User: A leucine touched by three binder side chains lies at the heart of this site on Calaxin from Oryzias.

The target is: MSSASKKAIQALAETISKKVEHFNKKEVECLIWKFNALLEAQKHSDGSVSGLDRNQFKVVLHNLFEMTDDFIMDRVFRIFDKDNDGFVTVEEWIQGLSVHFWGTLDEQKKYCFHMYDLKGSGFITRDDIFLLLKDSFHLRLEEEGREDDYQDEQDEINELMEIVLKKMDHDKDGRLSFQDFEKSVKKEELLLEAFGSCLPNFRTKKKFEQQVLEKQQDE

The starting minibinder is: SRRVRMLKARFRRLIIYAAGSEDPAVRLSYVRQMIETLEALGEAAEEDPRLMTLYRFFKREAQ

How do they meet?

Expert: All structures and outcomes here are computed predictions, not measurements. That leucine is the target's Leu160, met by Arg13, Ile16 and Tyr17 of binder helix 1. Binder helix 4 lies against the target's Leu190, Glu193 and Phe202. The binder has 63 residues, and every target residue discussed is numbered above 100.

User: How does the mutant with glycine in place of Ala9 compare with the start in affinity?

Expert: It is predicted to outperform the start and becomes the reference. Either residue only grazes Ser136 from helix 1, but Arg12 now rests against that serine. Losing the methyl group may let the helix settle closer.

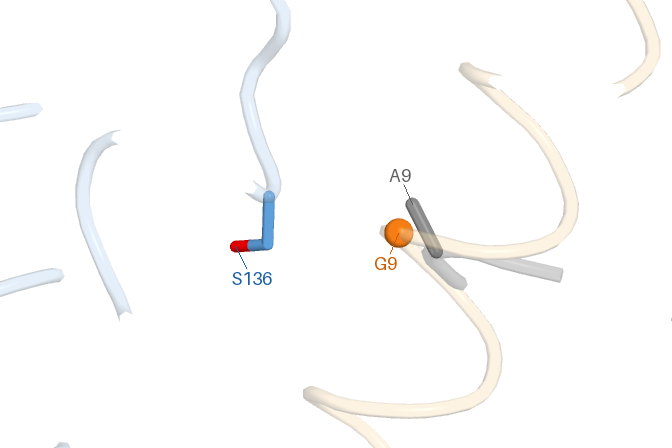
Glycine in place of Ala9 near Ser136, with the old side chain gray, the new orange and target residues blue. The close-ups each come from a single predicted structure, whose polar contacts are dashed; the text counts only contacts that most of the models share.

User: How would you describe the impact of tyrosine in place of Ala19?

Expert: Negligible, as modelled. This helix 1 position keeps Leu191 and adds packing against Lys167, Met168 and Glu188. Its backbone hydrogen bond to Lys167 and Arg27's salt bridge to Glu188 disappear, perhaps cancelling the gain.

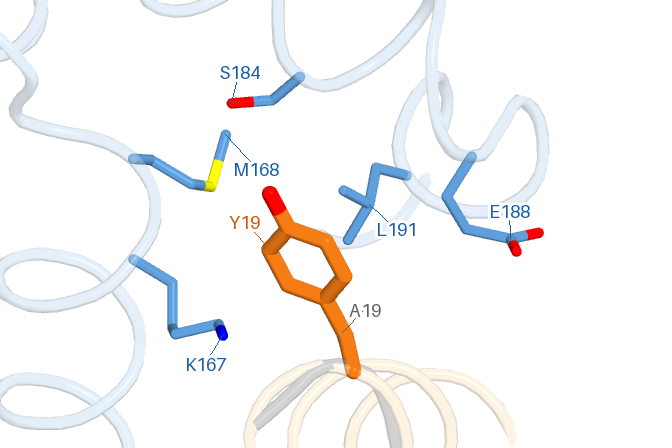
Tyrosine in place of Ala19, with Lys167, Met168, Glu188 and Leu191.

User: Does valine in place of Ile16 make a stronger or weaker binder?

Expert: Neither, by prediction. Valine is a carbon smaller but reaches the same hydrophobic patch of Leu160, Ile163 and Val164. Ile16 stays.

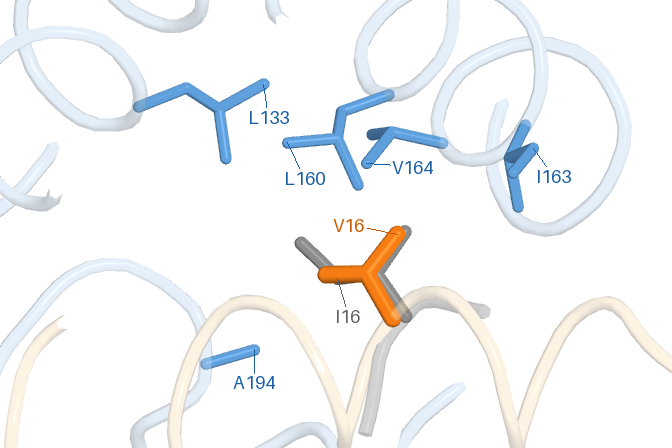
Valine in place of Ile16, facing Leu160, Ile163 and Val164.

User: How does arginine in place of Tyr17, with methionine in place of Ala19, compare?

Expert: Its computed affinity closely matches the reference. Tyr17 hydrogen-bonds to Glu156, whereas arginine forms salt bridges with Glu156 and Glu159, keeping Leu160 but losing Ile163. Methionine trades the backbone bond to Lys167 for packing against Lys167 and Met168. These exchanges may balance, and neither is kept.

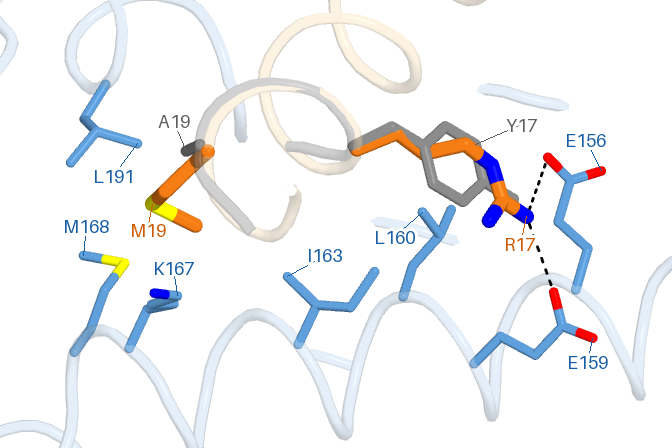
Arginine in place of Tyr17 and methionine in place of Ala19, with Glu156, Glu159, Lys167 and Met168.

User: What is the impact of tyrosine in place of Ala18 and alanine in place of Leu54?

Expert: Positive, the predictions suggest, and both join the reference. Tyr18 on helix 1 brushes Glu188, where alanine has no lasting contact, while Ala54 on helix 4 largely lets go of Leu190. Arg50 gains a hydrogen bond to Pro200's backbone, and Arg27 loses its salt bridge. These mixed changes don't clearly explain the gain.

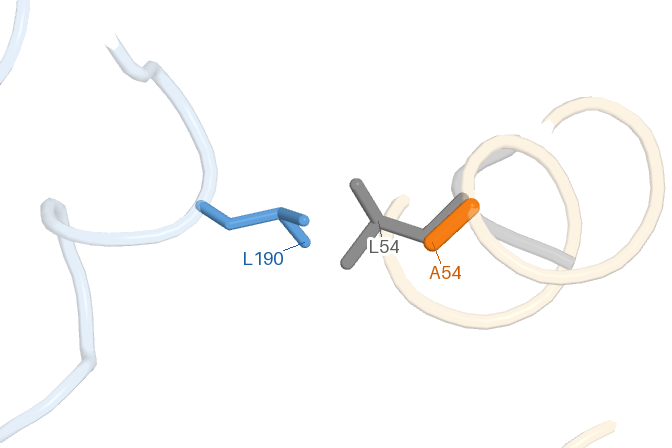
Alanine in place of Leu54, beside Leu190.

User: Is binding stronger or weaker with glutamate in place of Arg2 and glycine in place of Ile16?

Expert: Far weaker, as predicted. Position 2 on helix 1 loses Leu139 and a salt bridge with Glu143, while glycine scarcely reaches Leu160, Ile163 and Val164. Uncovering that patch is plausibly costly, and glycine can loosen a helix, but either mutation could contribute.

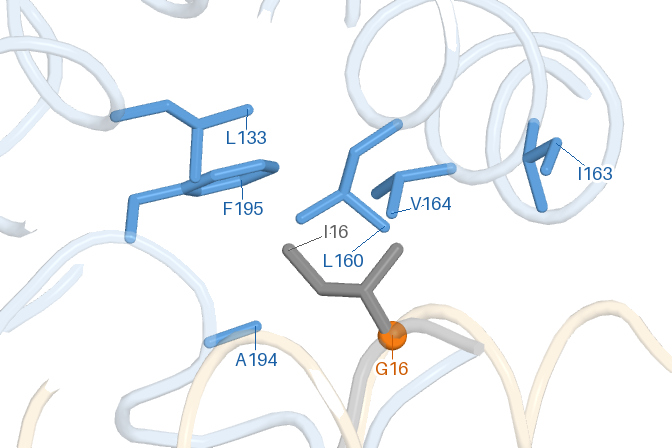
Glycine in place of Ile16, facing Leu160, Ile163 and Val164.

User: How does isoleucine in place of Ala19 compare with the reference?

Expert: It is expected to match it closely. Isoleucine keeps Leu191 and adds Glu188, but extra bulk here again seems to buy little, so alanine stays.

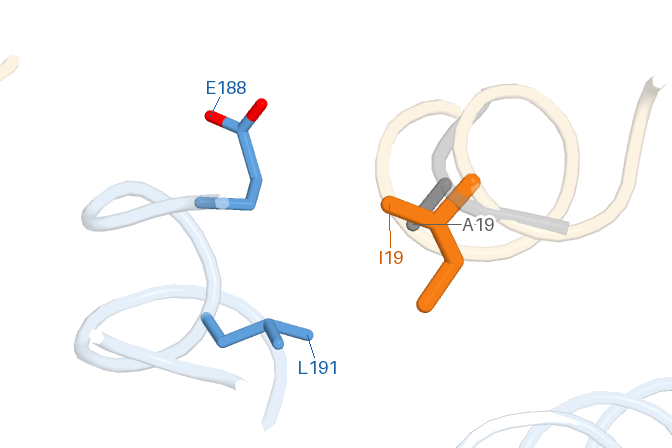
Isoleucine in place of Ala19, with Glu188 and Leu191.

User: What effect does alanine in place of Asp48 have?

Expert: A negligible one, by prediction. It removes a negative charge from a binder loop near Glu193. However, Arg50 loses its salt bridge to Glu193 and its bond to Leu199's backbone, which may offset the relief.

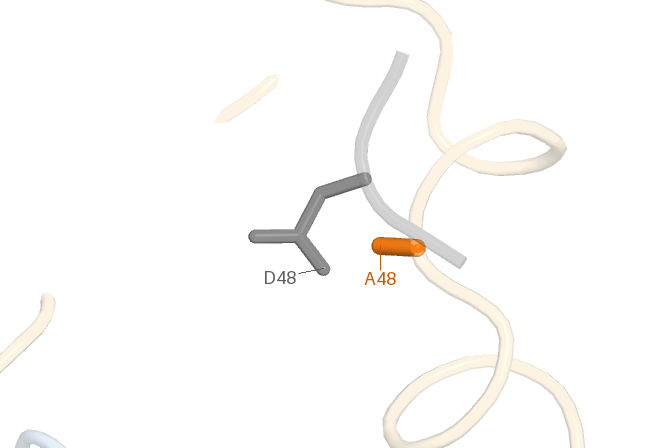
Alanine in place of Asp48, with the old binder overlaid on the new pose.

User: Is the mutant with serine in place of Arg12 and methionine in place of Arg13 stronger or weaker?

Expert: Much weaker, as modelled. On helix 1, Ser12 keeps Ala194 but loses Gly196. Met13 still lies against Ser136, Phe137 and Leu160, without arginine's hydrogen bonds to Ser136 or salt bridge to Glu156. This pair alone cannot show which loss matters more.

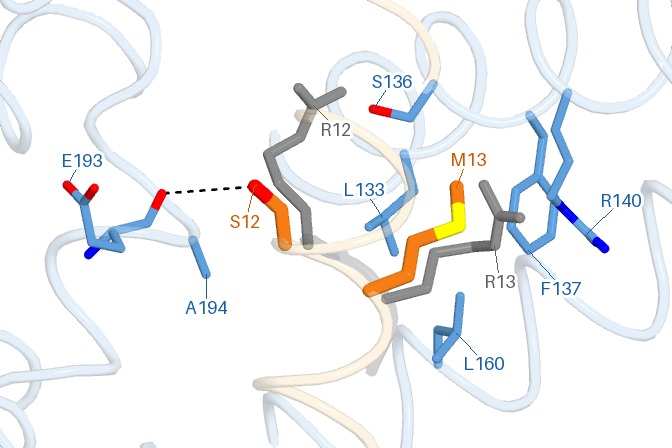
Serine in place of Arg12 and methionine in place of Arg13, with Ser136, Phe137, Leu160 and Ala194.

User: How does phenylalanine in place of Ile16, with valine in place of Pro49, compare?

Expert: Predicted affinity is about level, so the reference stands. The ring keeps Val164 and swaps Leu160 and Ile163 for Leu133, Leu191, Ala194 and Phe195. Position 49 on helix 4 loses Phe202. One set of hydrophobic contacts may substitute for another.

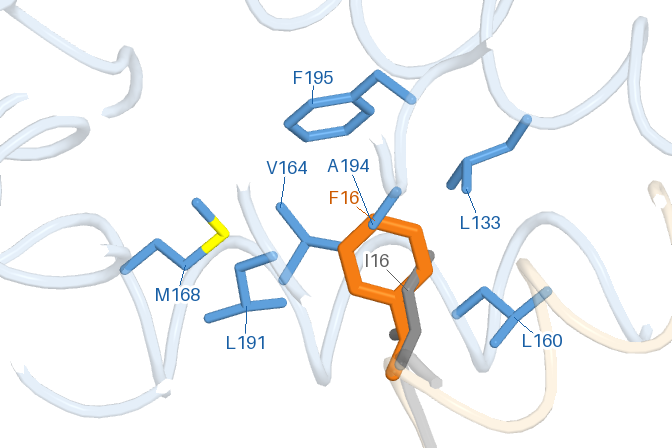
Phenylalanine in place of Ile16, among Leu133, Val164, Leu191, Ala194 and Phe195.

User: How would you describe the impact of leucine in place of both Gly9 and Glu46?

Expert: Negative, according to the predictions. Leu9 reaches Leu139, but Arg13 loses its hydrogen bond to Ser136's backbone. Position 46 on helix 3 only skims Phe202 either way, so crowding at position 9 is a plausible, unproven cause.

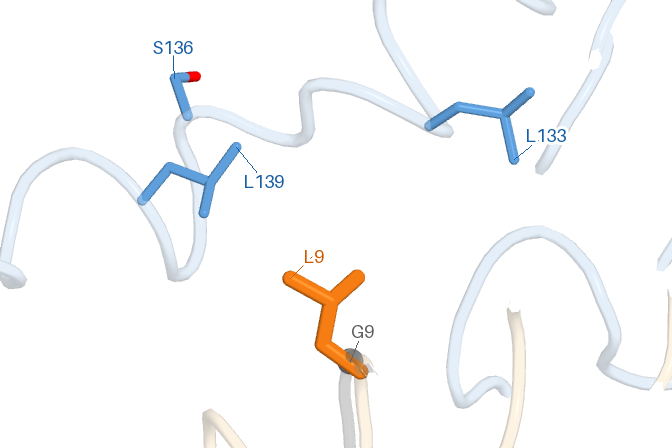
Leucine in place of Gly9, with Leu133, Ser136 and Leu139.

User: Is binding stronger or weaker with lysine in place of Thr53 and leucine in place of Phe58?

Expert: Stronger, as computed, and both helix 4 mutations enter the reference. Threonine has no steady partner, whereas lysine forms a salt bridge with Glu189. Leu58 touches Leu190 less than phenylalanine does, and Tyr18 now leans on it. The charge pair may help, though neither mutation is tested alone.

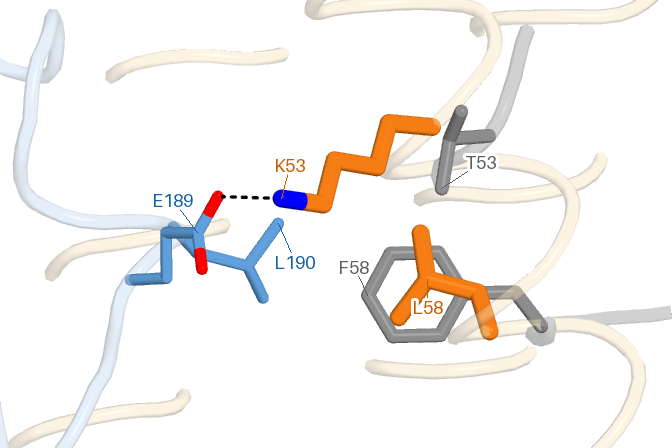
Lysine in place of Thr53 and leucine in place of Phe58, with Glu189 and Leu190.

User: How does alanine in place of Gly9, with methionine in place of Ala19, compare?

Expert: It is predicted to fall short of the reference. Ala9 presses on Ser136, and hydrogen bonds from Arg13 to Ser136 and Arg5 to His138 vanish. Met19 adds packing but loses the backbone bond to Lys167. Since larger residues at 19 are tolerated in earlier mutants, position 9 is the likelier cause.

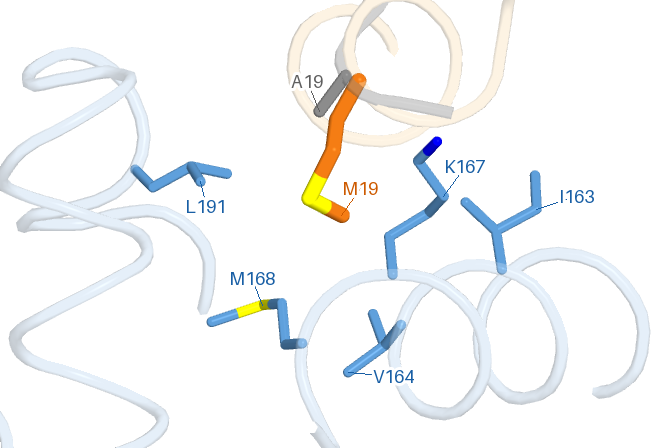
Methionine in place of Ala19, with Val164, Lys167, Met168 and Leu191.

User: What is the impact of methionine in place of Arg13 alone?

Expert: Negligible, as modelled, and arginine stays. Methionine keeps Phe137 and Leu160 while giving up the bonds to Ser136 and Glu156, so packing may suffice here. That points to losing Arg12, alone or in combination, as the reason for the earlier pair's large drop, although the reference has since changed.

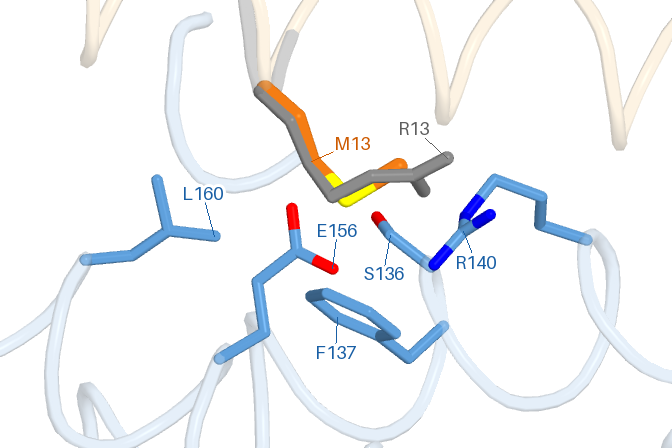
Methionine in place of Arg13, with Ser136, Phe137, Arg140, Glu156 and Leu160.

User: Do phenylalanine in place of Pro49 and isoleucine in place of Arg50 strengthen or weaken binding?

Expert: Neither, with predicted affinity about on par. Phe49 keeps Asn201 and Phe202 and adds Lys205. Ile50 rests against Glu193 and Leu199 without arginine's salt bridge or hydrogen bonds. Added packing may compensate, but neither mutation is kept.

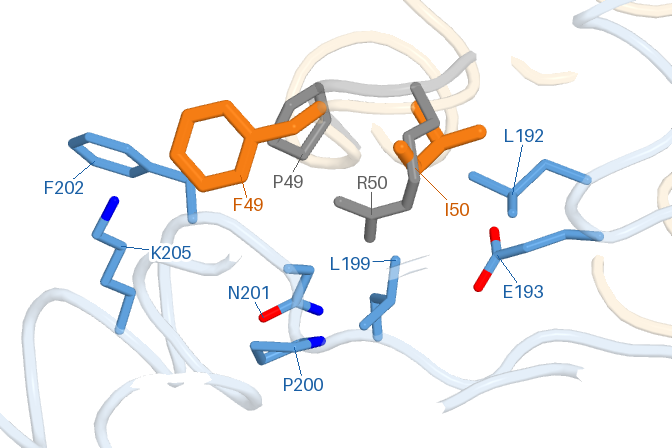
Phenylalanine in place of Pro49 and isoleucine in place of Arg50, with Glu193, Leu199, Phe202 and Lys205.

User: How does glutamine in place of Arg5, with tryptophan in place of Ile16, compare?

Expert: Its computed affinity falls short of the reference. Gln5 on helix 1 preserves the contacts with His138. Tryptophan leaves Leu160 and Ile163 much as phenylalanine does, lying against Val164, Met168, Leu191, Ala194 and Phe195. The larger ring may be too bulky, though its effect isn't isolated.

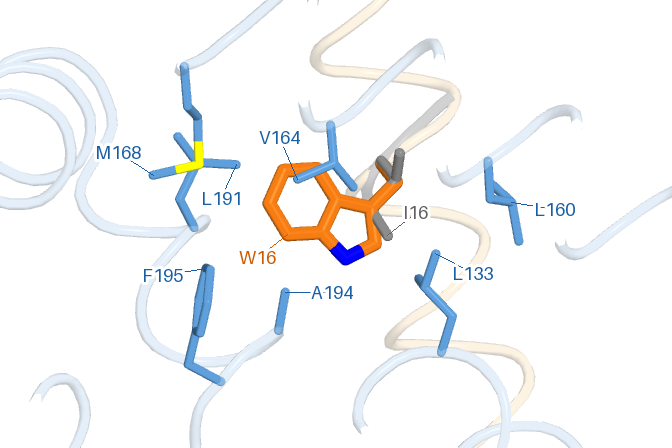
Tryptophan in place of Ile16, among Val164, Met168, Leu191, Ala194 and Phe195.

User: Which design ranks highest overall?

Expert: The one carrying Gly9, Tyr18, Lys53, Ala54 and Leu58. It is predicted to bind far better than the start, with a confidently modelled interface.

Its sequence is: SRRVRMLKGRFRRLIIYYAGSEDPAVRLSYVRQMIETLEALGEAAEEDPRLMKAYRFLKREAQ

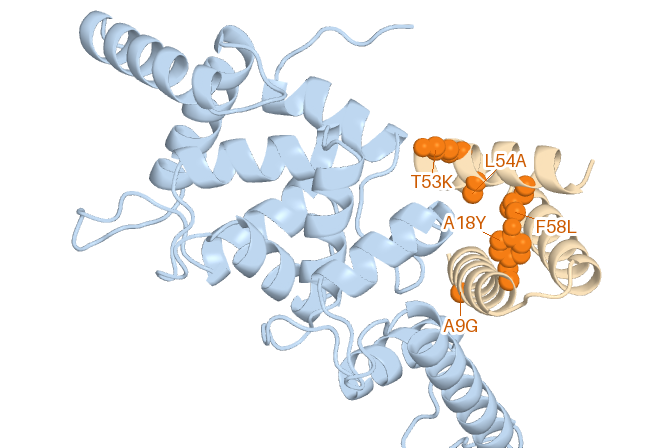
The final complex, with the target pale blue, the binder pale orange and side chains that differ from the start as orange spheres.

User: What does this target want from a binder?

Expert: The predictions favor a helix that covers the hydrophobic patch around Leu160, Ile163 and Val164. Binder position 16 suits isoleucine or valine, and apparently phenylalanine. Position 13 takes a long side chain against Phe137 and Leu160, charged or not, while tyrosine or arginine at 17 reaches Glu156. Glycine is favored at 9, beside Ser136, and Arg12 appears worth keeping.

Around Glu188, Glu189 and Leu190, the favored changes come in pairs: Tyr18 with a small Ala54, and a positive Lys53 with Leu58. Extra bulk at 19 and the changes at 48 to 50 bring no predicted gain.

The predictions argue against adding a side chain at 9 and, on evidence from paired mutations only, against shortening Arg12, reversing Arg2's charge, or putting glycine or tryptophan at 16.